A nanobody against a DUF2087 domain

The surface covered by this nanobody lay on the DUF2087 domain-containing protein of a Dehalococcoidia bacterium. It consisted of helices carrying both nonpolar and charged side chains, bordered by an aspartate-rich loop. All structures and binding effects described here came from computation rather than measurement.

Target sequence: MTTQPNRPEEHIEDPVAALHQRARQLDRLLDDRGRVVRWPKRHKHRQLILDYLIEHIEPRQVMTEREVGALLDSLHTFRDVPLLRRCLVDEGMLERKRDGSAYWRPHRA

Starting binder: DVQLQESGGGLVQAGGSLRLSCAASGSVSSLYFMGWWRQAPGKEREFVARIGFGRRTYLADSVKGRFTISIDSAENTLALQMNRLKPEDTAVYYCFAYGSRFYWGQGTQVTVSS

Predicted structure:
């Protein structure tokens, strides 16, 4: 009768555990007012931030560039609205007219 | 889809205590964090407390040492224990949650008389 040793391959990614890991990571990137406090180096952490930010825009809401900028300015502390706006557009999470007169979330789930 | 229902608000004298509850129903296993905001008449909404996974908590400076946030995962109920209440704590208290999107309760009135 032998006891099975603990092996790394038993560390199977549990979908609930993966969700909890992402939630803890996002929590570390927010201050007590829910503002993003830094722009991390890793792509997956940046994606958590962008997912969080876009949810402050309603699916049917249309905004000017000034309104998007004001919203993003209120949601982070490192004073780089152009970076965040560009990232949301580059990732296809936010669409816009070329002249910046209208921004909206793409029509998809 | 998550629904949030606050309860436990009311009238209390300064120095007293109240316990607010927020019952969460629906897809609650997808939530990243939950918390409380409050809004007094004529004032901007003010963050009160947030609890994330691992039960890490955040409290606004104005309530530290007096308020405690907790969650009962068996009942999916968020609680805010409010001790040593002050008239300045008078507000509508809103439960919120974040997961795939933000969810908000309808609010519960807390009134602290001097």
């Amino acid at each position: 009768m032998t006891t099975q040793p603990n092996r790394p391959e038993e560390h199977i990614e549990d979908p609930v555990a993966a969700l909890h890991q992402r939630a803890r990571q996002l929590d570390r990137l927010l201050d007590d007012r829910g503002r993003v406090v830094r722009w991390p180096k890793r792509h997956k952490h940046r994606q958590l931030i962008l997912d969080y930010l876009i949810e402050h825009i309603e699916p049917r809401q249309v905004m000017t560039e000034r309104e998007v900028g004001a919203l993003l300015d209120s949601l982070h502390t490192f004073r780089d609205v152009p970076l965040l706006r560009r990232c949301l557009v580059d990732e296809g999470m936010l669409e816009r007219k070329r002249d910046g007169s209208a921004y909206w979330r793409p029509h998809r789930a | 889809d998550v629904q949030l229902q606050e309860s436990g608000g009311g009238l209390v004298q300064a120095g007293g205590s109240l316990r607010l509850s927020c019952a969460a129903s629906g897809s609650v296993s997808s939530l990243y964090f939950m918390g409380w905001w409050r809004q007094a008449p004529g004032k901007e909404r003010e963050f009160v407390a947030r609890i994330g996974f691992g039960r890490r908590t955040y409290l606004a400076d104005s309530v530290k040492g007096r308020f405690t946030i907790s969650i009962d995962s068996a009942e999916n109920t968020l609680a805010l224990q409010m001790n040593r209440l002050k008239p300045e704590d008078t507000a509508v208290y809103y439960c919120f949650a974040y997961g795939s999107r933000f969810y908000w309760g309808q609010g519960t009135q807390v009134t602290v008389s001097s």

At the start, binder Tyr32 and Phe33 in CDR1, the first binding loop, rested on a mostly nonpolar patch that included target Leu19, Leu26 and Leu30. In CDR2, Arg50 formed a salt bridge with target Asp27. In CDR3, Tyr98 and Phe102 lay against target Tyr52 and Glu55. Each step made one or more swaps in the baseline, the best binder so far.

In the p.Leu31Phe variant of step 1, the binder's predicted hold on the target was stronger. Neither side chain at this CDR1 position made a lasting contact with the target, so the contacts did not explain the gain. The swap entered the baseline.

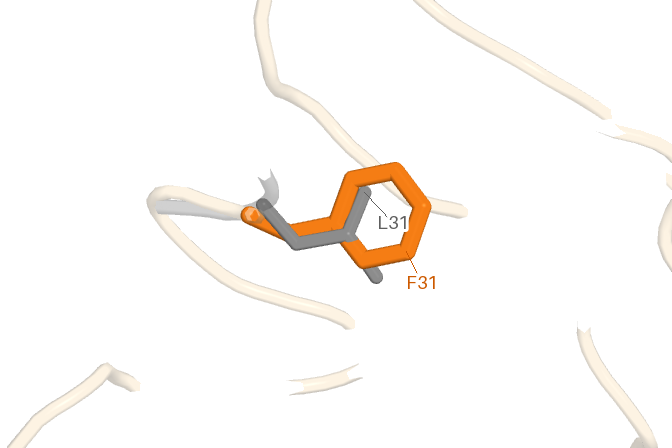
The p.Leu31Phe site, with the old side chain gray and the new one orange; target residues, blue in other close-ups, are too distant to appear. Throughout, dashed lines are the polar contacts of just the one model drawn; a bond that most other predictions lack is treated as absent in the text.

In step 2, predicted affinity for the p.Ser29Phe, p.Arg50Tyr and p.Ser100Asn variant went down sharply. It could not be placed reliably on the target. The serines had been marginal, whereas binder Arg50 had engaged target Asp27 and the backbone of Asp31. Losing a positive charge there was a plausible cause, though not an isolated one.

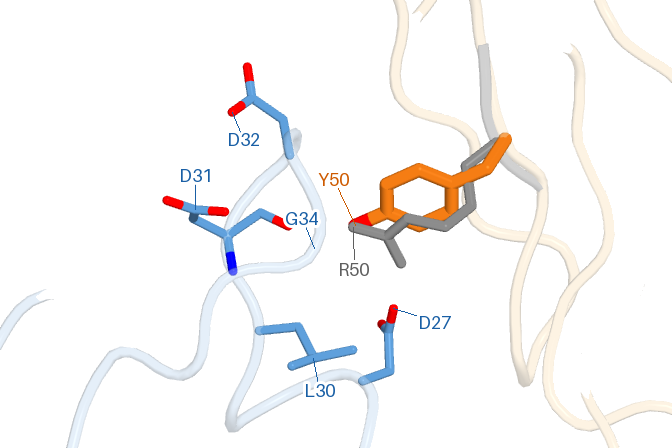
The p.Arg50Tyr swap laid onto the earlier pose, near target Asp27, Asp31 and Asp32.

The p.Ser30Asp, p.Tyr98Phe and p.Phe102Lys variant of step 3 was expected to bind far more weakly than the baseline. No dependable pose emerged. Binder Tyr98 had hydrogen-bonded to the backbone of target Tyr52, and binder Phe102 had covered target Tyr52, Glu55 and His56. Removing a hydroxyl and a nonpolar ring together may have undermined this patch.

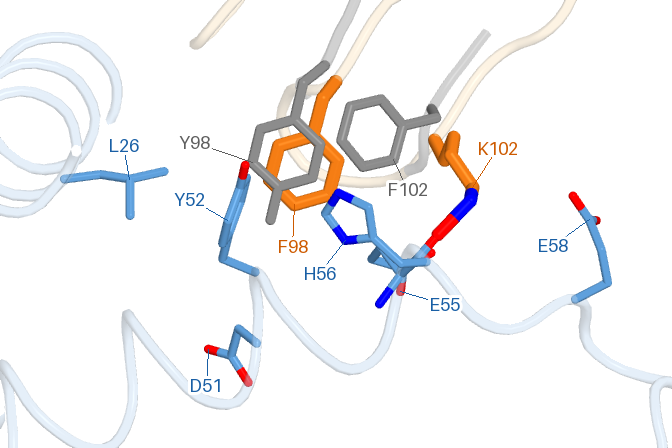
The p.Tyr98Phe and p.Phe102Lys swaps beside target Leu26, Tyr52, Glu55 and His56.

Checked in silico, p.Ser30Leu with p.Phe53Val looked like a wash in step 4. Binder Val53 kept the former ring's contact with target His20 and added Ala23, while binder Leu30 only grazed target Val16 and Leu19. An aromatic ring at position 53 seemed dispensable, but neither swap was kept.

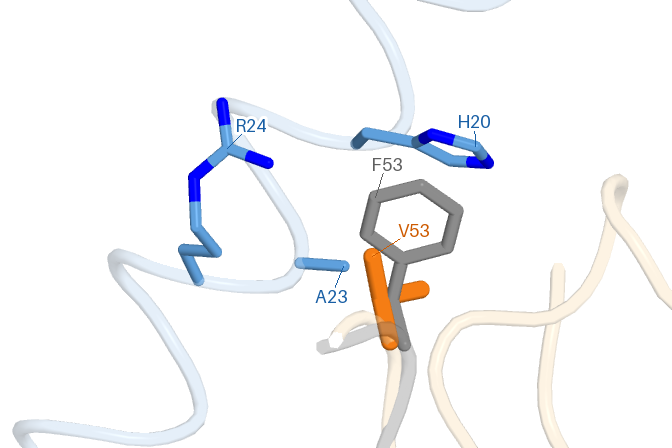
The p.Phe53Val swap beside target His20, Ala23 and Arg24.

In step 5, p.Ser29Leu and p.Tyr58Gly raised predicted binding, and both were carried forward. The backbone of binder Leu29 gained a hydrogen bond to target His20. Binder Gly58 gave up the tyrosine's hydrogen bond and packing with target Asp27, while the binder's framework Phe47 settled against target Arg33. The new contacts may have outweighed the loss.

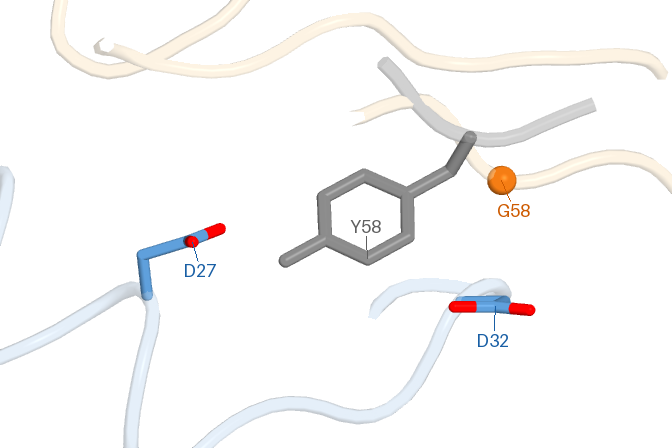
The p.Tyr58Gly swap near target Asp27 and Asp32.

In the p.Ser30Met, p.Arg56Ser and p.Tyr98Lys variant of step 6, modelled recognition of the target was far poorer than in the baseline. Its placement was uncertain. Serine could not replace the salt bridge from binder Arg56 to target Asp27, and lysine was probably a poor substitute for the ring lying against target Leu26 and Tyr52.

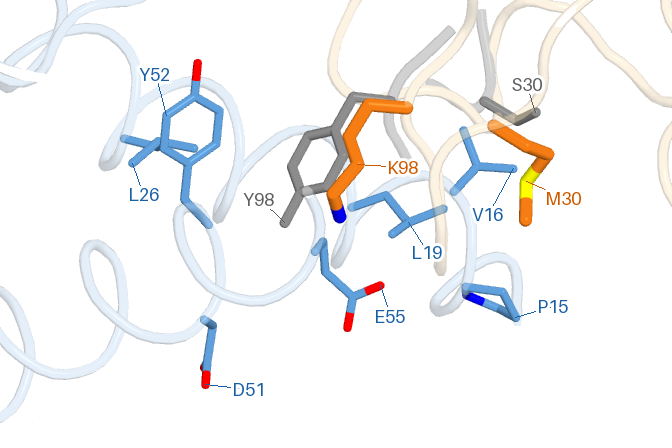
The p.Tyr98Lys and p.Ser30Met swaps with target Val16, Leu19, Leu26, Tyr52 and Glu55.

In the p.Tyr32Phe and p.Gly52Arg variant of step 7, the binder's computed hold was much weaker. Where glycine had made no steady contact, binder Arg52 formed salt bridges with target Asp27 and Asp32. However, the pose shifted, binder Arg50 lost its bridge to Asp27, and binder Phe32 lacked the tyrosine's hydrogen bond to target Arg22. Attractive new contacts had apparently come at the expense of existing ones.

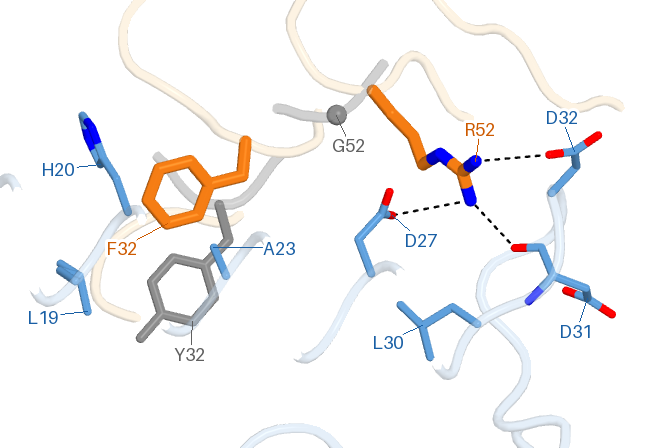
The p.Tyr32Phe and p.Gly52Arg swaps with target His20, Ala23, Asp27 and Asp32.

Predicted affinity for the p.Arg50Lys and p.Ser100Asn variant fell steeply in step 8. Binder position 100 remained peripheral. Binder Lys50 kept the hydrogen bond to the target backbone at Asp31, but lost that at Asp32 and the salt bridge with Asp27. Charge alone seemed insufficient, perhaps because arginine's broad guanidinium group can reach several acceptors at once.

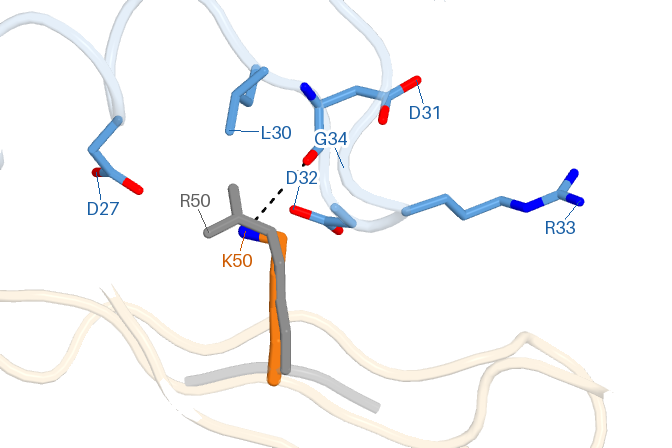
The p.Arg50Lys swap near target Asp27, Asp31 and Asp32.

The p.Phe31Leu, p.Gly52Arg and p.Phe102Leu variant of step 9 was expected to bind more strongly than the baseline, and replaced it. Binder Arg52 again paired with target Asp27 and Asp32, this time without Arg50 losing its salt bridge, which may explain the contrast with step 7. Binder Leu102 retained the contacts with target Tyr52, Glu55 and His56, and the restored Leu31 brushed target His20. The pose shifted, moving binder Tyr32 away from target Leu19, Arg22 and Leu26 and onto Arg24 and Asp27.

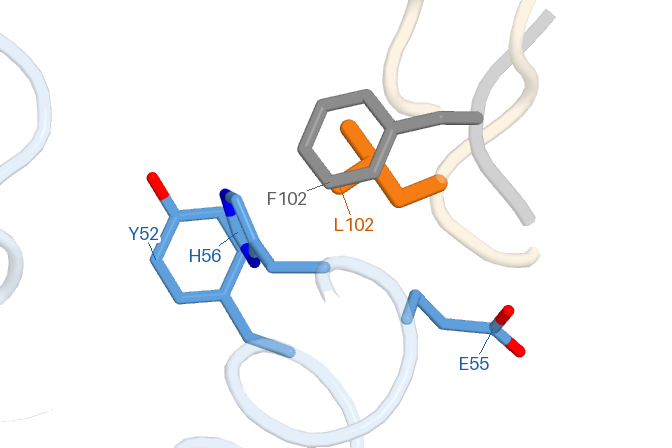
The p.Phe102Leu swap beside target Tyr52, Glu55 and His56.

Checked in silico, p.Tyr32Phe, p.Phe53Pro and p.Arg55Gly looked like an upgrade in step 10, and all were kept. Binder Phe32 held on to target Ala23, Arg24 and Asp27 and added His20. With the bond to target Arg22 already gone, the hydroxyl was presumably expendable. Binder positions 53 and 55 had no stable target contact before or after, leaving their share unexplained.

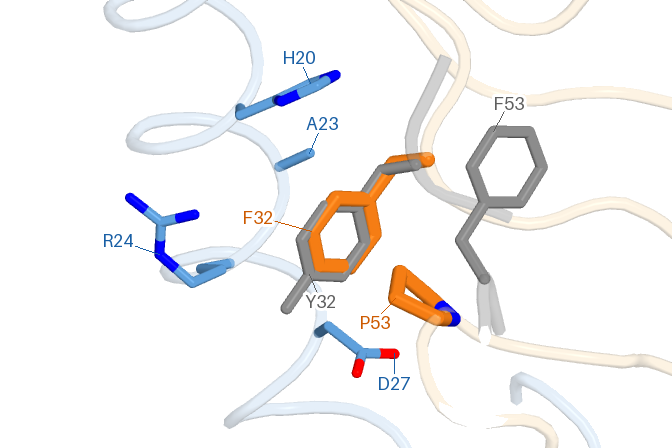
The p.Tyr32Phe and p.Phe53Pro swaps with target His20, Ala23, Arg24 and Asp27.

In step 11, p.Ser100Gly and p.Leu102Tyr greatly lowered predicted binding. Binder Gly100 kept little of the serine's contact with target Leu19. Binder Tyr102 reached target Tyr52, but binder Tyr98, Arg101 and Trp104 lost contacts with target Tyr52, Glu55 and His56, respectively. A bulkier ring or a more flexible loop may have unsettled these neighbours.

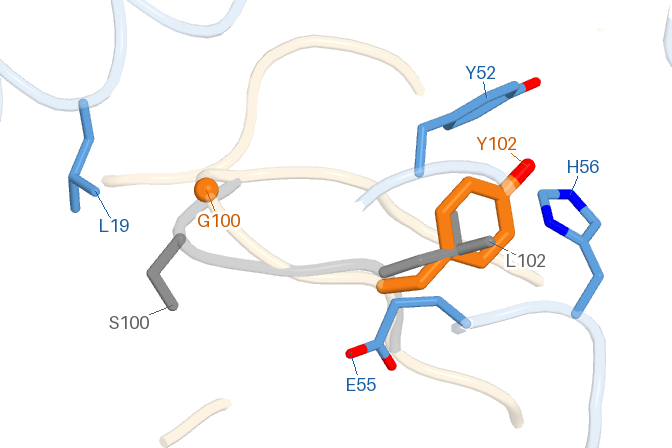
The p.Leu102Tyr and p.Ser100Gly swaps with target Leu19, Tyr52, Glu55 and His56.

In the p.Ser30Asn, p.Leu31Ile and p.Arg50Asn variant of step 12, computed recognition was much poorer than in the baseline. Binder positions 30 and 31 lost their backbone hydrogen bonds to target His20, and the short, neutral Asn50 could not form a salt bridge with target Asp27. Binder Arg56 picked up that aspartate, apparently without making up the difference.

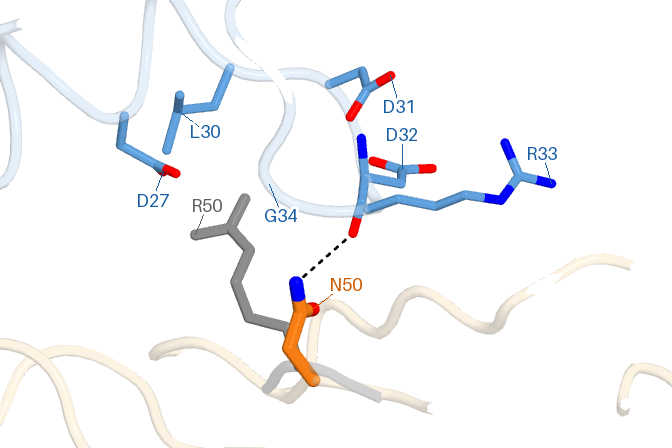
The p.Arg50Asn swap near target Asp27, Asp31, Asp32 and Gly34.

In the p.Arg52Lys, p.Ser100Ile and p.Arg101Asn variant of step 13, the binder's predicted hold was far weaker. No reliable complex was obtained. Binder Arg52 had paired with target Asp27 and Asp32, and binder Arg101 with target Glu55, so disturbing both acidic sites was a possible cause. Added bulk beside target Leu19 could also have mattered.

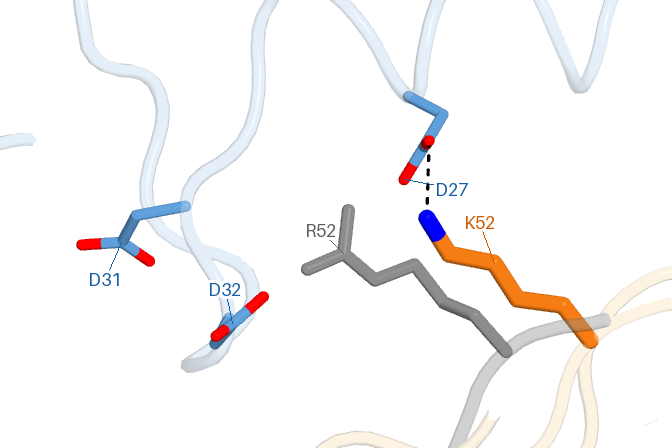
The p.Arg52Lys swap near target Asp27, Asp31 and Asp32.

Predicted affinity for the p.Pro53Val and p.Leu102Phe variant went down sharply in step 14. Binder position 53 still had no steady partner. Binder Phe102 added contact with target Tyr52, while binder Trp104 lost its hydrogen bond to the backbone of target Glu55. Phenylalanine had served in earlier baselines but perhaps fitted the shifted pose less well; losing proline's rigidity was another possibility.

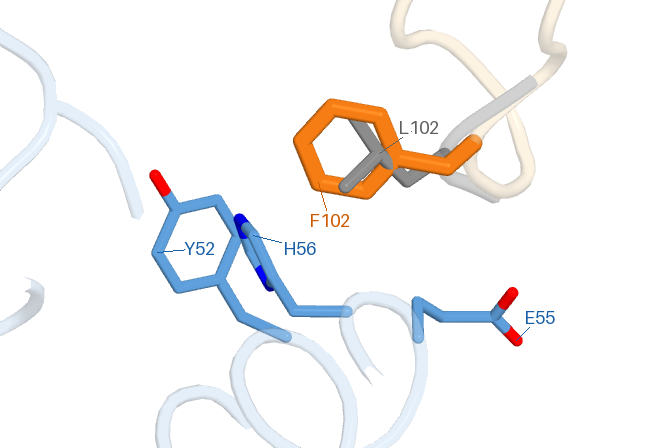
The p.Leu102Phe swap beside target Tyr52, Glu55 and His56.

The p.Ser30Leu and p.Leu102Phe variant of step 15 was expected to bind much more weakly than the baseline. Binder position 30 lost its backbone hydrogen bond to target His20, a bond absent when the same swap was tolerated in step 4. Binder Arg101 and Trp104 lost their bonds to target Glu55, again suggesting that a ring at position 102 now disturbed its neighbours.

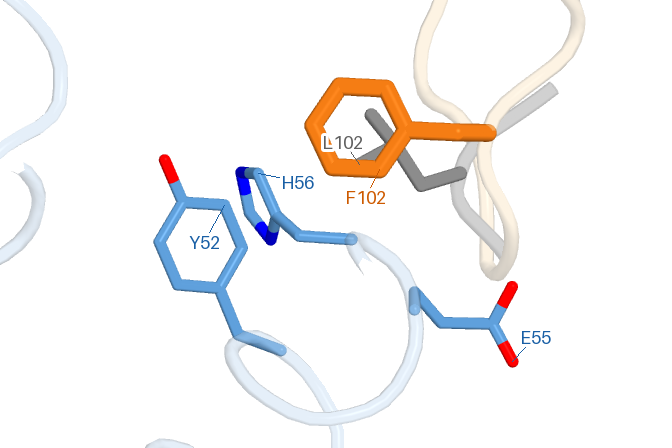
Target Tyr52, Glu55 and His56 around the p.Leu102Phe swap.

Checked in silico, p.Arg50Glu, p.Arg56Gly and p.Arg101Met looked like a large downgrade in step 16. The variant had no convincing pose. These binder arginines had formed salt bridges with target Asp27, Asp32 and Glu55, respectively. All those positive charges were gone, and the new glutamate was probably repelled by the target's aspartates.

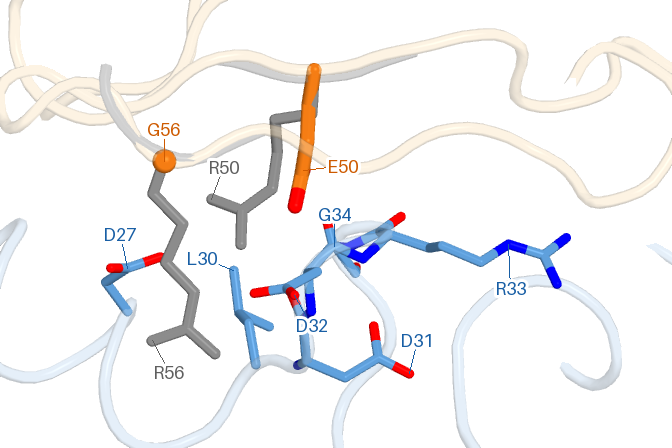
The p.Arg50Glu and p.Arg56Gly swaps laid onto the earlier pose, near target Asp27, Asp31 and Asp32.

In step 17, p.Arg50Gln lowered predicted binding. Glutamine only skimmed the target loop, losing the salt bridge with target Asp27 and the hydrogen bonds to the backbone of Asp31 and Asp32. The pose shifted, and despite some new packing, binder residues 29 to 31 lost their backbone bonds to target His20. This lone swap suggested that Arg50 helped to position the whole binder.

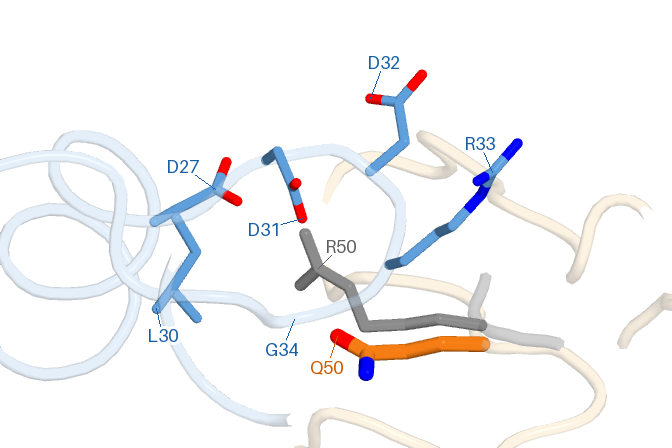
The p.Arg50Gln swap near target Asp27, Asp32, Arg33 and Gly34.

In the p.Arg52Gly, p.Tyr98Phe and p.Leu102Phe variant of step 18, modelled recognition was far poorer than in the baseline. Its position on the target was unresolved. Glycine removed the side chain bridging target Asp27 and Asp32, while the other swaps altered the face meeting target Tyr52, Glu55 and His56. Any of them could have contributed.

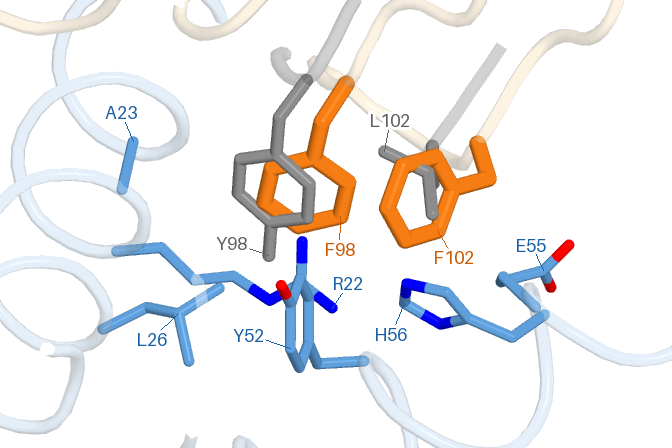
The p.Tyr98Phe and p.Leu102Phe swaps with target Ala23, Leu26, Tyr52, Glu55 and His56.

The best design was therefore that of step 10, predicted to bind far better than the start and modelled with a confident interface. It carried p.Ser29Leu, p.Tyr32Phe, p.Gly52Arg, p.Phe53Pro, p.Arg55Gly, p.Tyr58Gly and p.Phe102Leu, with position 31 back at leucine.

Final binder: DVQLQESGGGLVQAGGSLRLSCAASGSVLSLFFMGWWRQAPGKEREFVARIRPGGRTGLADSVKGRFTISIDSAENTLALQMNRLKPEDTAVYYCFAYGSRLYWGQGTQVTVSS

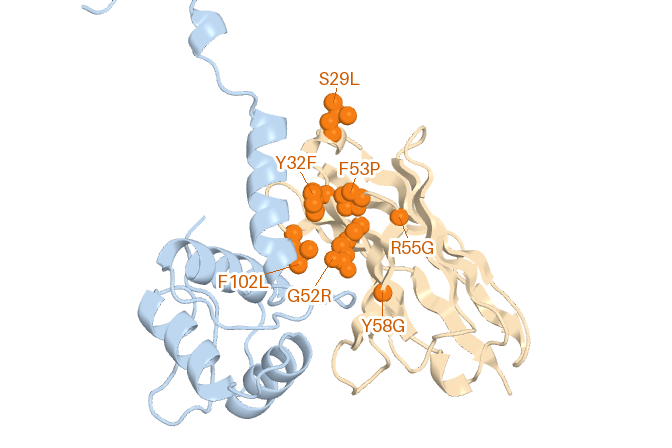
The final complex, with the target pale blue, the binder pale orange and side chains that differ from the start as orange spheres.

Overall, the predictions favored arginines facing the target's acidic residues: binder Arg50, Arg52 and Arg56 around target Asp27 and Asp32, and binder Arg101 at target Glu55. The case was clearest for Arg50, the only one replaced on its own, and Arg52 was part of a gain only when Arg50 kept its salt bridge. Along the helices, the favored binder placed Phe32 against target His20, Ala23 and Arg24, Tyr98 against target Leu26 and Tyr52, and Leu102 and Trp104 against target His56. The backbone of binder residues 29 to 31 hydrogen-bonded to target His20.

The predictions disfavored variants that replaced binder Arg50, even with lysine, altered Tyr98, or put an aromatic ring back at position 102 once the pose had shifted. Most of that evidence came from combined swaps, and the value of a side chain appeared to depend on its neighbours and on the pose.